# Reading an antibody interface on a DUF2179 protein

The starting design is an antibody Fv modelled against a DUF2179 domain-containing protein from Mycoplasmopsis felis. Every structure and binding outcome here comes from computation, and none has been measured.

Target sequence: MFLVYSLLVNAIFVNLTFPKYKLVQTQIYCTNPFELIQEINEKTHRIYTFSIHKITGGYSKQEQFMITTNTQYLDAVGLFEEAKSINNNLFISIIDIKKGDGFIFVEE

Starting design: VH: EVQLVQSGAEVKKPGESLRISCKGSGYSFTSRWIEWVRQMPGKGLEWMGDIYPRYSVINYSPSFQGHVTISADKSISTAYLQWSSLKASDTAMYYCARANYSTRPGLAYWGQGTLVTVSS VL: DIVMTQTPLSLPVTPGEPASISCKSSQSLDDDDDDNIYLTWYLQKPGQSPQLLIYWVSNRASGVPDRFSGSGSGTDFTLKISRVEAEDVGVYYCQNEDDNTATFGQGTKLEIK

The predicted pose of the binder on its target:
């Protein structure tokens, strides 16, 4: 939380805008998705709605997982930082969604 | 059921301070922008600013920057609009509102309004 | 900053007749990076808080009758009511939003004549 606050304050001072209605998908690659989701929910004090995807590496041929959640951009910035604080070696991408609509559930 | 309940009407004199409130219930308070809208007597709607309570990110309309303070208390799911020194021109109805979804625009939920009267 | 200009400012209508309200922006609301145009319509009935009618130019909010429709692009946007009913009386506002600001039009008062 403190690290996320510091980054958000710094972005404000450099006059960056946070797109208020911009929908994005955060993708996190992992080997143990249920454990990672539990760690994220505990550290953030939120319950994100994650989808769990089983994937196979195109080069390695190994099975792994990708968890995804759709949020507004500001929440994705926060989630990125909290997930990195749990495991700095996680690969995380944030993908713009050109068009999306629907209910986004986030519980505290 | 999502509700935004505002504090009661206020009658004040110029130079006095005031803080009005907007309590959100029925949803995750910190996960939605709360917006403030002014309506002067007989006039149209004016967007004043908003706040994202989780990170205390605040935007102000250029017309209101420096004239009001927007804040929130996450522990009681309440947003605030505050003046340090009221002027007669602050006489208006003040609404809080929020969108239905975090990514969909449009203020689907509105408080009942707080009438602030500032007179000598 | 974007200025939103509504015409007419006053709109007397006979019940059962159509109504049309124009909203023009001082610059194009189209965005190459986002397919959505953030143009929103509200109705404020006498003595009430505003209520959302239309978002993203043409999408009706929940519970809004299909006699209300929105259209437009660029700088020109329109709200249409196919058959005005007595409960439609009030002031209609268009609004544009961007990343960190919002701007209302000045309002159009719809009245039964």
């Amino acid at each position: 939380m403190f690290l996320v606050y510091s980054l958000l304050v710094n972005a404000i001072f450099v006059n960056l805008t946070f797109p208020k209605y911009k929908l994005v998908q955060t993708q996190i690659y992992c080997t143990n998705p249920f454990e990672l989701i539990q760690e994220i929910n505990e550290k953030t004090h939120r319950i994100y709605t994650f989808s769990i995807h089983k994937i196979t590496g195109g080069y390695s041929k190994q099975e792994q997982f990708m968890i995804t959640t759709n949020t507004q951009y500001l929440d994705a910035v926060g989630l990125f930082e909290e997930a990195k604080s749990i495991n700095n070696n996680l690969f995380i991408s944030i993908i713009d969604i050109k068009k999306g609509d629907g209910f986004i559930f986030v519980e505290e | 059921e999502v509700q935004l309940v505002q504090s009661g009407a206020e009658v004040k004199k110029p130079g006095e301070s005031l803080r009005i409130s907007c309590k959100g219930s029925g949803y995750s308070f910190t996960s939605r922008w709360i917006e403030w809208v002014r309506q002067m007597p007989g006039k149209g709607l004016e967007w004043m600013g908003d706040i994202y309570p989780r990170y205390s990110v605040i935007n102000y309309s250029p017309s209101f920057q420096g004239h009001v303070t927007i804040s929130a208390d996450k522990s009681i799911s309440t947003a605030y609009l505050q003046w340090s020194s009221l002027k007669a021109s602050d006489t208006a109805m003040y609404y809080c509102a929020r969108a239905n979804y975090s990514t969909r625009p449009g203020l689907a939920y509105w408080g009942q309004g707080t009438l602030v009267t500032v007179s000598s | 900053d974007i200025v939103m200009t509504q015409t007419p400012l006053s709109l007397p209508v006979t019940p059962g007749e159509p109504a049309s309200i124009s909203c023009k922006s001082s610059q194009s609301l189209d965005d190459d990076d986002d397919d959505n145009i953030y143009l929103t319509w509200y109705l404020q009935k006498p003595g009430q808080s505003p209520q959302l009618l239309i978002y993203w130019v043409s999408n009706r909010a929940s519970g809004v009758p299909d006699r209300f429709s929105g259209s437009g692009s660029g700088t020109d946007f329109t709200l249409k009511i196919s058959r005005v009913e007595a409960e439609d009386v009030g002031v209609y506002y268009c609004q544009n939003e961007d990343d960190n600001t919002a701007t209302f039009g000045q309002g159009t008062k719809l009245e039964i004549k």

Numbering runs sequentially along each chain, without an antibody scheme. Binder residues carry VH or VL, and all others are the target's.

VH makes most of the contacts. VH Trp33 and VH Tyr52 sit against Gln72 and Leu74, while VH Glu35 and VH Asp50 form salt bridges with Lys20. VH CDR3 reaches the stretch from Asp101 to Ile104, and VL lies mainly along the loop from Thr17 to Tyr21. Each step is compared with the current lead, the best design up to that point.

## The VH face around Lys20 and Leu74

VH Trp33 lies against Lys20 and Leu74 and hydrogen-bonds to Gln72, while VH Tyr52 bonds to Gln72 and Asp75. Is it true that VH Trp33Asp + VH Tyr52Lys would leave binding unaffected?

No, predicted binding drops sharply. The variant has no reliable placement on the target. Trading two rings for charged groups plausibly removes much of the cover over Leu74.

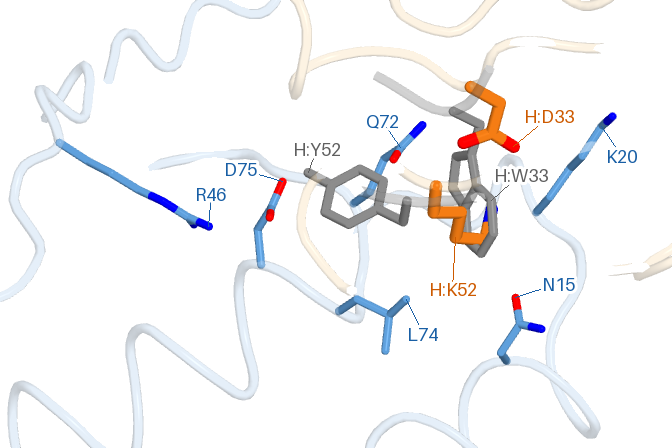
VH Trp33Asp + VH Tyr52Lys near Lys20, Gln72, Leu74 and Asp75, with old side chains gray, new ones orange and target residues blue. Only one of the repeated predictions is pictured each time, with dashes for its possible hydrogen bonds; the discussion ignores those that don't recur across predictions.

VH Asp50 pairs with Lys20. VH Arg54 pairs with Glu108, bonds to the Thr44 backbone and lies against the like-charged Arg46. What's the likely effect of VH Asp50Ser + VH Arg54Leu?

Likely a loss in predicted binding. The serine only grazes Lys20, and the leucine keeps just the Arg46 contact. Losing two salt bridges may outweigh any relief from repulsion.

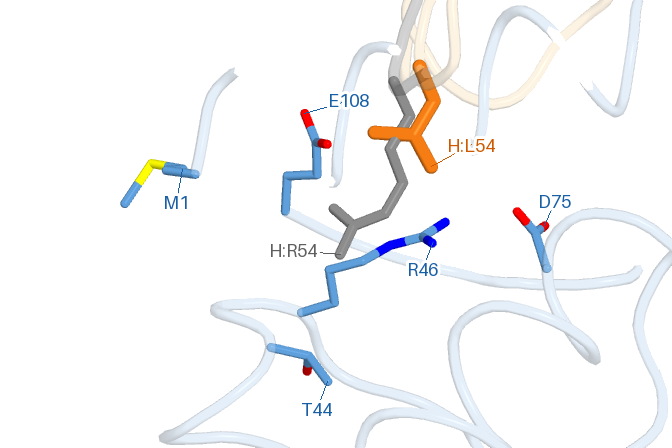
VH Arg54Leu beside Thr44, Arg46 and Glu108.

VH Tyr52 covers Gln72, Leu74 and Asp75, and VH Val57 also touches Leu74. Could VH Tyr52Asn + VH Val57Trp boost affinity?

No, computed binding is greatly reduced, and the starting design remains the current lead. No dependable pose emerges, so the lost ring, the added bulk or both could be responsible.

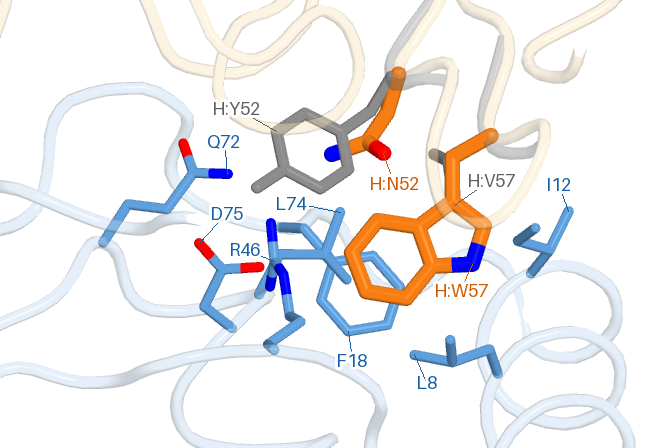
VH Tyr52Asn + VH Val57Trp laid onto the earlier pose, near Phe18, Gln72, Leu74 and Asp75.

VH Glu35 forms one of the salt bridges to Lys20. Would the VH Glu35Leu variant bind less well than the current lead?

No, it is predicted to bind better and becomes the current lead. Leucine rests against Lys20, and both VH Ser31 and VH Tyr52 gain hydrogen bonds to Arg46. With VH Asp50 already nearby, a hydrophobic neighbour for the lysine's carbon chain may serve better than a second acid.

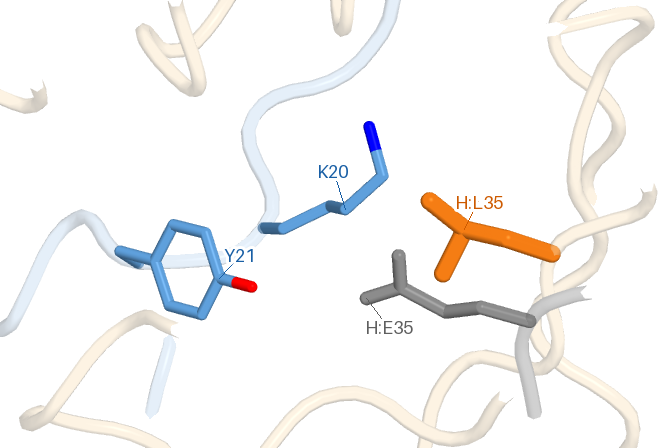
VH Glu35Leu beside Lys20 and Tyr21.

VH Tyr52 now hydrogen-bonds to Arg46, Gln72 and Asp75. Does VH Tyr52Phe confer improved recognition of the target?

No, modelled recognition worsens greatly, and the binder's position becomes uncertain. Only a hydroxyl is removed, which suggests that its hydrogen bonds anchor this polar patch.

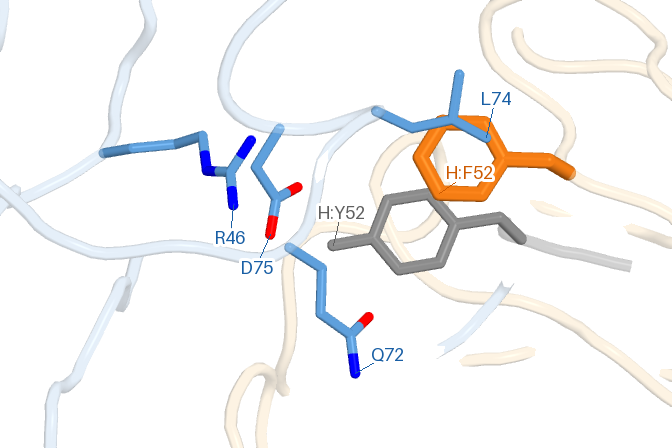
VH Tyr52Phe among Arg46, Gln72, Leu74 and Asp75.

## Loops bordering Tyr21, Arg46 and Leu74

VH Ser102 lightly brushes Tyr21 and Ile104, while VL Tyr38 rests on Tyr21. What is VH Ser102Phe + VL Tyr38Ile likely to do to binding?

It is expected to diminish it. The phenylalanine reaches Leu23, Asn70, Thr71 and Ile104, but the isoleucine holds no lasting contact, and hydrogen bonds to Gln72 and Arg46 disappear elsewhere. The new packing apparently fails to repay those losses.

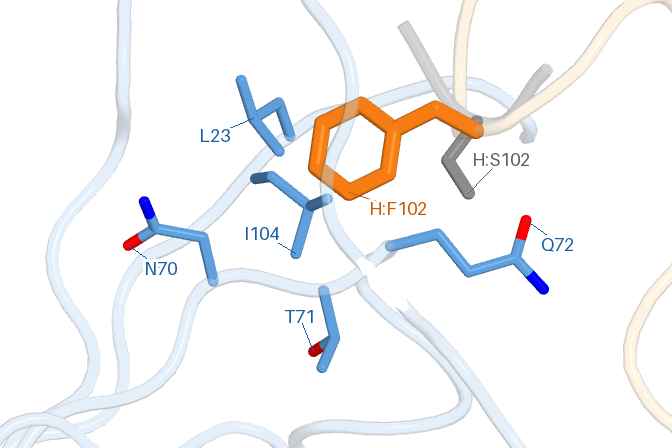
VH Ser102Phe near Leu23, Asn70, Thr71 and Ile104.

VH Tyr55 lies against Leu3 and Leu74. Is it true that VH Tyr55Phe would leave binding unchanged?

No, predicted binding drops. The binder shifts, setting the ring against Leu74, Val77, Gly78 and Glu81 and separating VH Thr30 from Glu108. The less polar ring may favor a different seat at its neighbours' expense.

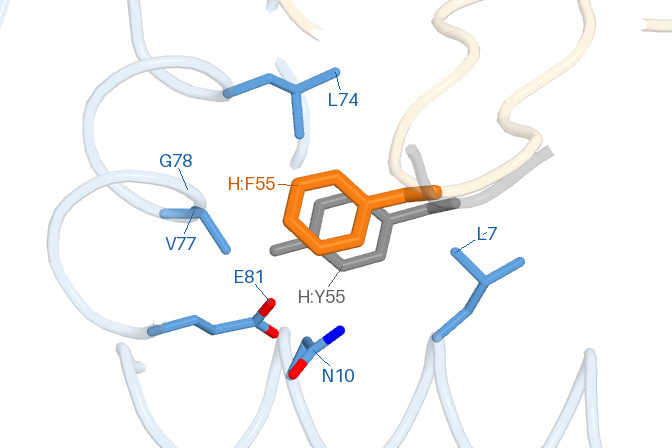
VH Tyr55Phe near Leu74, Val77, Gly78 and Glu81, with the old binder laid onto the new pose.

VH Leu35 contacts Lys20, and VL Asp99 contacts Pro19. What's the likely effect of VH Leu35Gly + VL Asp99Gln?

A loss in binding is predicted. The glutamine still meets Pro19, but the glycine has no stable contact, and VH Asp50 loses its packing against Lys20. A gap left by leucine is a plausible cause, though this step does not isolate it.

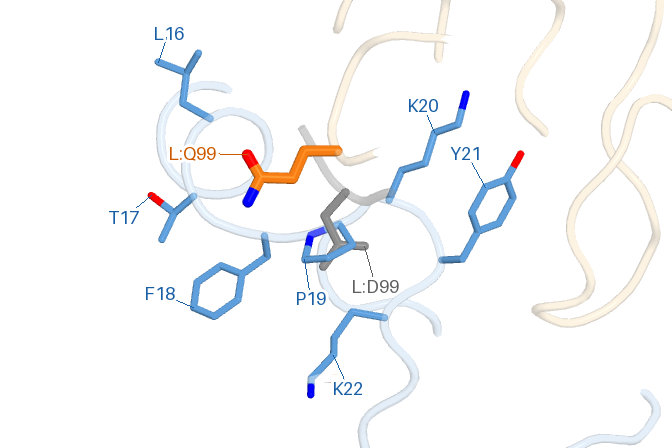
VL Asp99Gln beside the target loop from Leu16 to Lys22.

VH Ser31 hydrogen-bonds to Arg46. Could VH Ser31Tyr strengthen the binder's hold?

No, computed binding falls steeply. The tyrosine meets Thr44 and Ile47 in a shifted pose, where VH Thr30 loses Glu108 and VH Trp33 loses its bond to Gln72. The ring seems too large for the original arrangement.

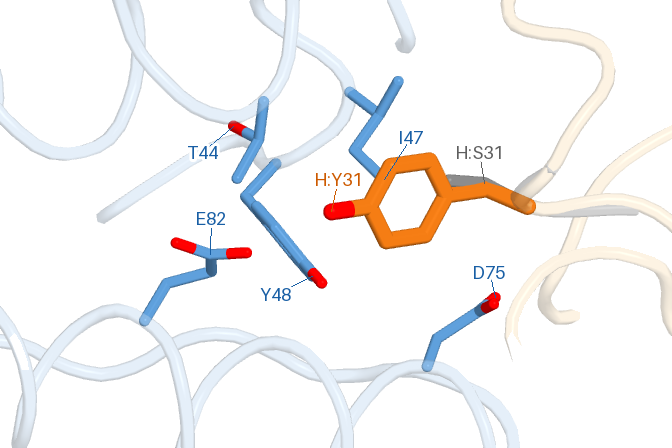
VH Ser31Tyr near Thr44, Ile47 and Tyr48, with the old binder laid onto the new pose.

VH Tyr55 touches Leu3 and Leu74, whereas VL Asp33 only skims Lys22 and Lys98. Would VH Tyr55Val + VL Asp33Gly bind less well than the current lead?

Yes, far less well in the prediction, which yields no trustworthy pose. This fits a preference for tyrosine at VH position 55, although the glycine may contribute.

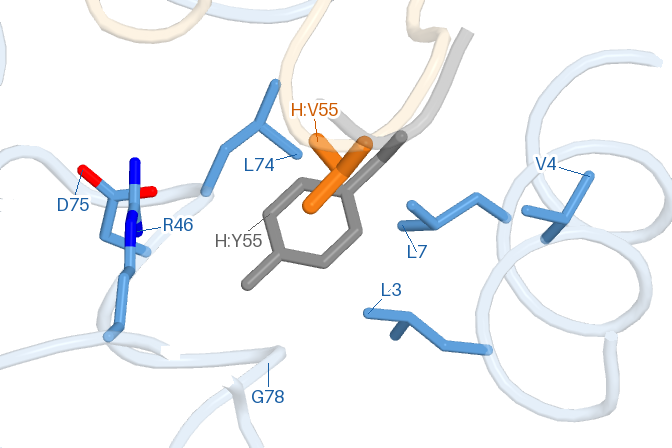
VH Tyr55Val laid onto the earlier pose, near Leu3, Leu74 and Gly78.

VH Thr30 hydrogen-bonds to Glu108. VH Arg54 bonds to the Thr44 backbone and pairs with Glu82 and Glu108. Does VH Thr30Pro + VH Arg54Val improve recognition?

No, predicted recognition worsens. Proline still touches Glu108 and valine touches Arg46, but the polar links are gone. Packing alone seems a poor replacement on this charged surface.

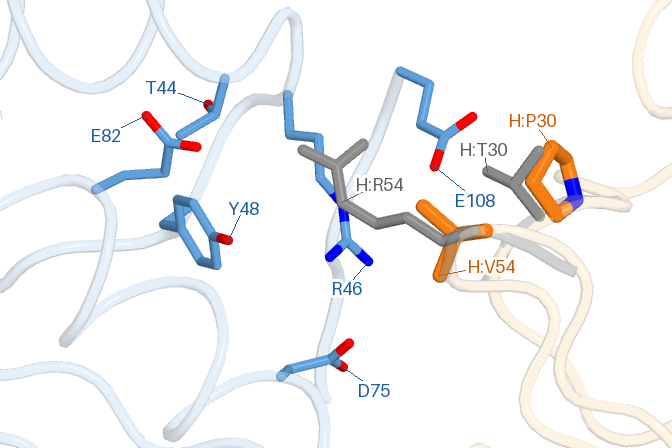
VH Thr30Pro + VH Arg54Val near Thr44, Arg46, Glu82 and Glu108.

## VH CDR3 and the surrounding loops

VH Gly106 makes only glancing contact with Tyr21. What is VH Gly106Phe likely to do to binding?

It is predicted to weaken it. The ring finds Phe103, but the binder moves, and VH Tyr52 loses its bonds to Arg46 and Gln72. Making room for the ring probably disturbs that anchor.

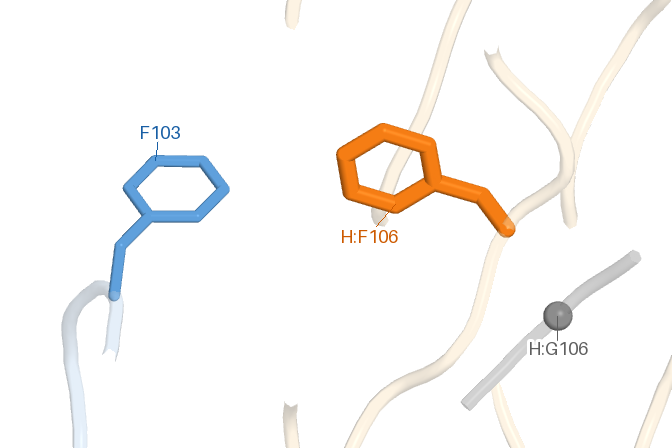
VH Gly106Phe beside the target's Phe103.

VH Asn59 hydrogen-bonds to the Phe18 backbone. Is it true that VH Asn59Met would make no difference to binding?

No, modelled binding declines. Methionine only brushes Phe18 and Lys20, and VH Leu35 loses contact with Lys20. The new side chain cannot replace the amide's hydrogen bond, which may explain the decline.

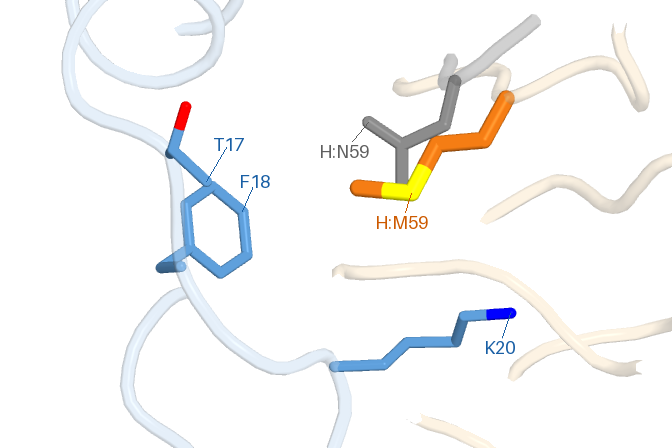
VH Asn59Met near Thr17, Phe18 and Lys20.

VH Val57 sits against Phe18 and Leu74, and VH Thr103 against Leu23. What's the likely effect of VH Val57Trp + VH Thr103Met?

Likely a large loss in computed binding, with no reliable placement. Both variants carrying VH Val57Trp fare very poorly, hinting at crowding near Leu74, but neither tests it alone.

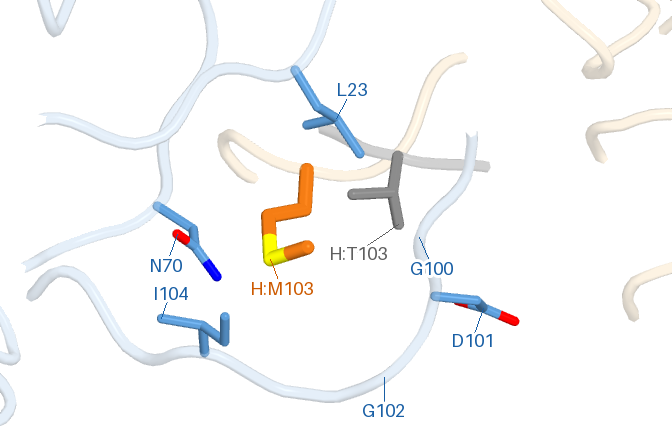
VH Thr103Met near Leu23, Gly100, Asp101 and Gly102.

VH Ala99 touches Tyr21, and VL Asp34 touches Lys98. Could VH Ala99Trp + VL Asp34Trp boost affinity?

No, predicted affinity is reduced. The VH tryptophan meets Tyr21 and Gln72, and the VL one meets Lys22 and Ile97. The pose shifts, creating salt bridges to Glu108 but breaking the hydrogen bonds of VH Thr30 and VH Ser31. The added bulk may force a less favorable fit.

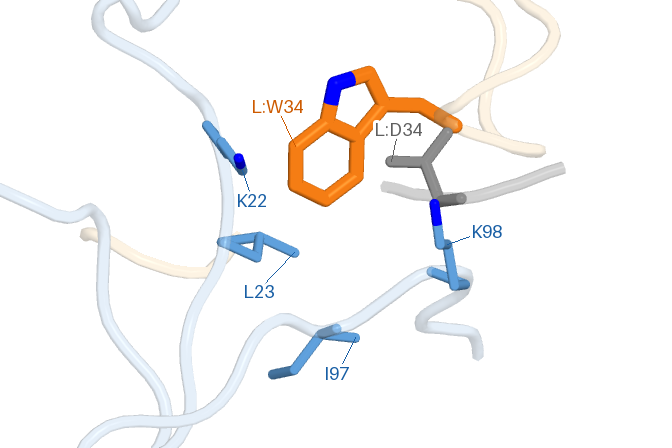
VL Asp34Trp near Lys22, Ile97 and Lys98.

VH Ser102 grazes Tyr21 and Ile104, and VL Asp99 rests on Pro19. Would VH Ser102Gly + VL Asp99Gly bind less well than the current lead?

No, it is predicted to bind better, and both substitutions carry forward. The glycines scarcely touch the target. VH Val57 gains Ile12 and VH Thr103 gains Asp101, yet two hydrogen bonds to Gln72 and the VH Leu35 contact with Lys20 are lost. The contacts do not clearly explain the gain, though glycine may let the loops settle more easily.

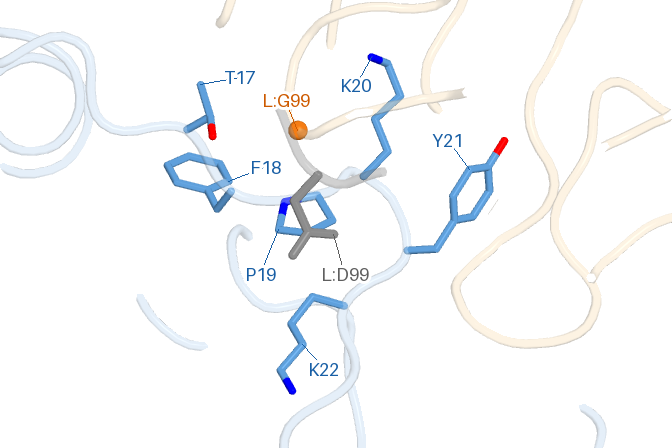
VL Asp99Gly beside Phe18, Pro19 and Lys20.

In the current lead, VL Trp56 just reaches Gly100, and VL Thr101 just reaches Lys20. Does VL Trp56Tyr + VL Thr101Ile confer improved recognition?

Yes, modelled recognition improves, and both substitutions are kept. Neither new residue keeps a steady hold on the target, but VH Leu35 regains Lys20 and VH Tyr52 regains Gln72, while some other packing is lost. The benefit is probably indirect and cannot be assigned to either substitution alone.

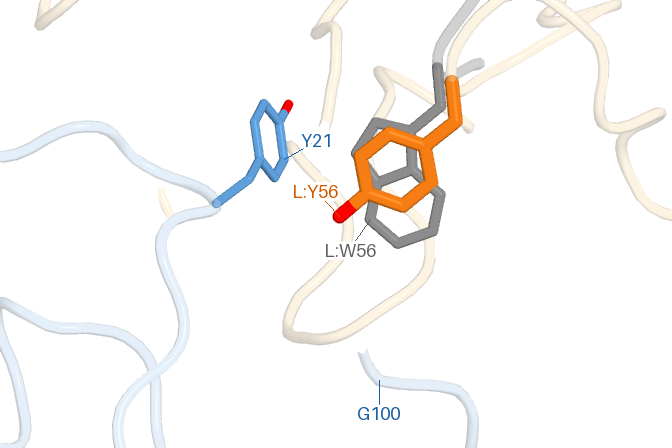
VL Trp56Tyr shown with Tyr21 and Gly100.

## The interface as a whole

The best design combines VH Glu35Leu + VH Ser102Gly + VL Trp56Tyr + VL Asp99Gly + VL Thr101Ile. It is predicted to bind far better than the start, with moderate confidence in the modelled interface.

Final design: VH: EVQLVQSGAEVKKPGESLRISCKGSGYSFTSRWILWVRQMPGKGLEWMGDIYPRYSVINYSPSFQGHVTISADKSISTAYLQWSSLKASDTAMYYCARANYGTRPGLAYWGQGTLVTVSS VL: DIVMTQTPLSLPVTPGEPASISCKSSQSLDDDDDDNIYLTWYLQKPGQSPQLLIYYVSNRASGVPDRFSGSGSGTDFTLKISRVEAEDVGVYYCQNEDGNIATFGQGTKLEIK

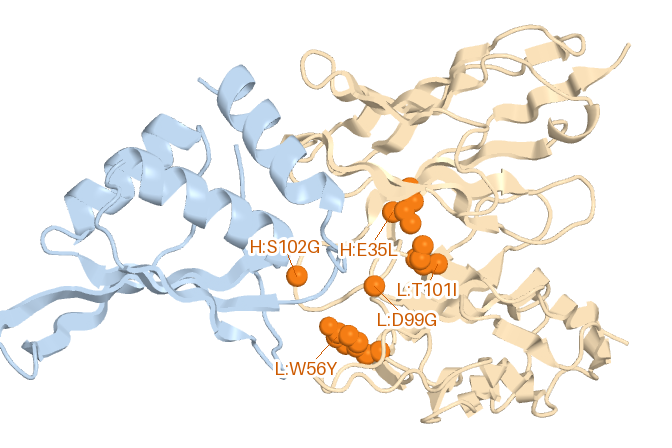
The whole final complex, with the target pale blue, the binder pale orange and side chains that differ from the start as orange spheres.

The predictions favor tyrosine at VH position 52, with its ring on Leu74 and its hydroxyl among Arg46, Gln72 and Asp75. Single substitutions also support keeping VH Tyr55 by Leu74, the small VH Ser31 by Arg46 and the polar VH Asn59. Beside Lys20, hydrophobic leucine is favored over glutamate at VH position 35.

Paired substitutions give less direct support to the aromatic VH Trp33 and VL Tyr38, the charged VH Asp50 and VH Arg54, and the compact VH Val57. Glycines at VH position 102 and VL position 99 are favored together, as are VL Tyr56 and VL Ile101.

The predictions argue against stripping polar groups from VH CDR2 and against putting large rings in place of small residues, especially VH Ser31 and VH Gly106. Such rings can make new contacts while displacing those that appear to hold the binder in place.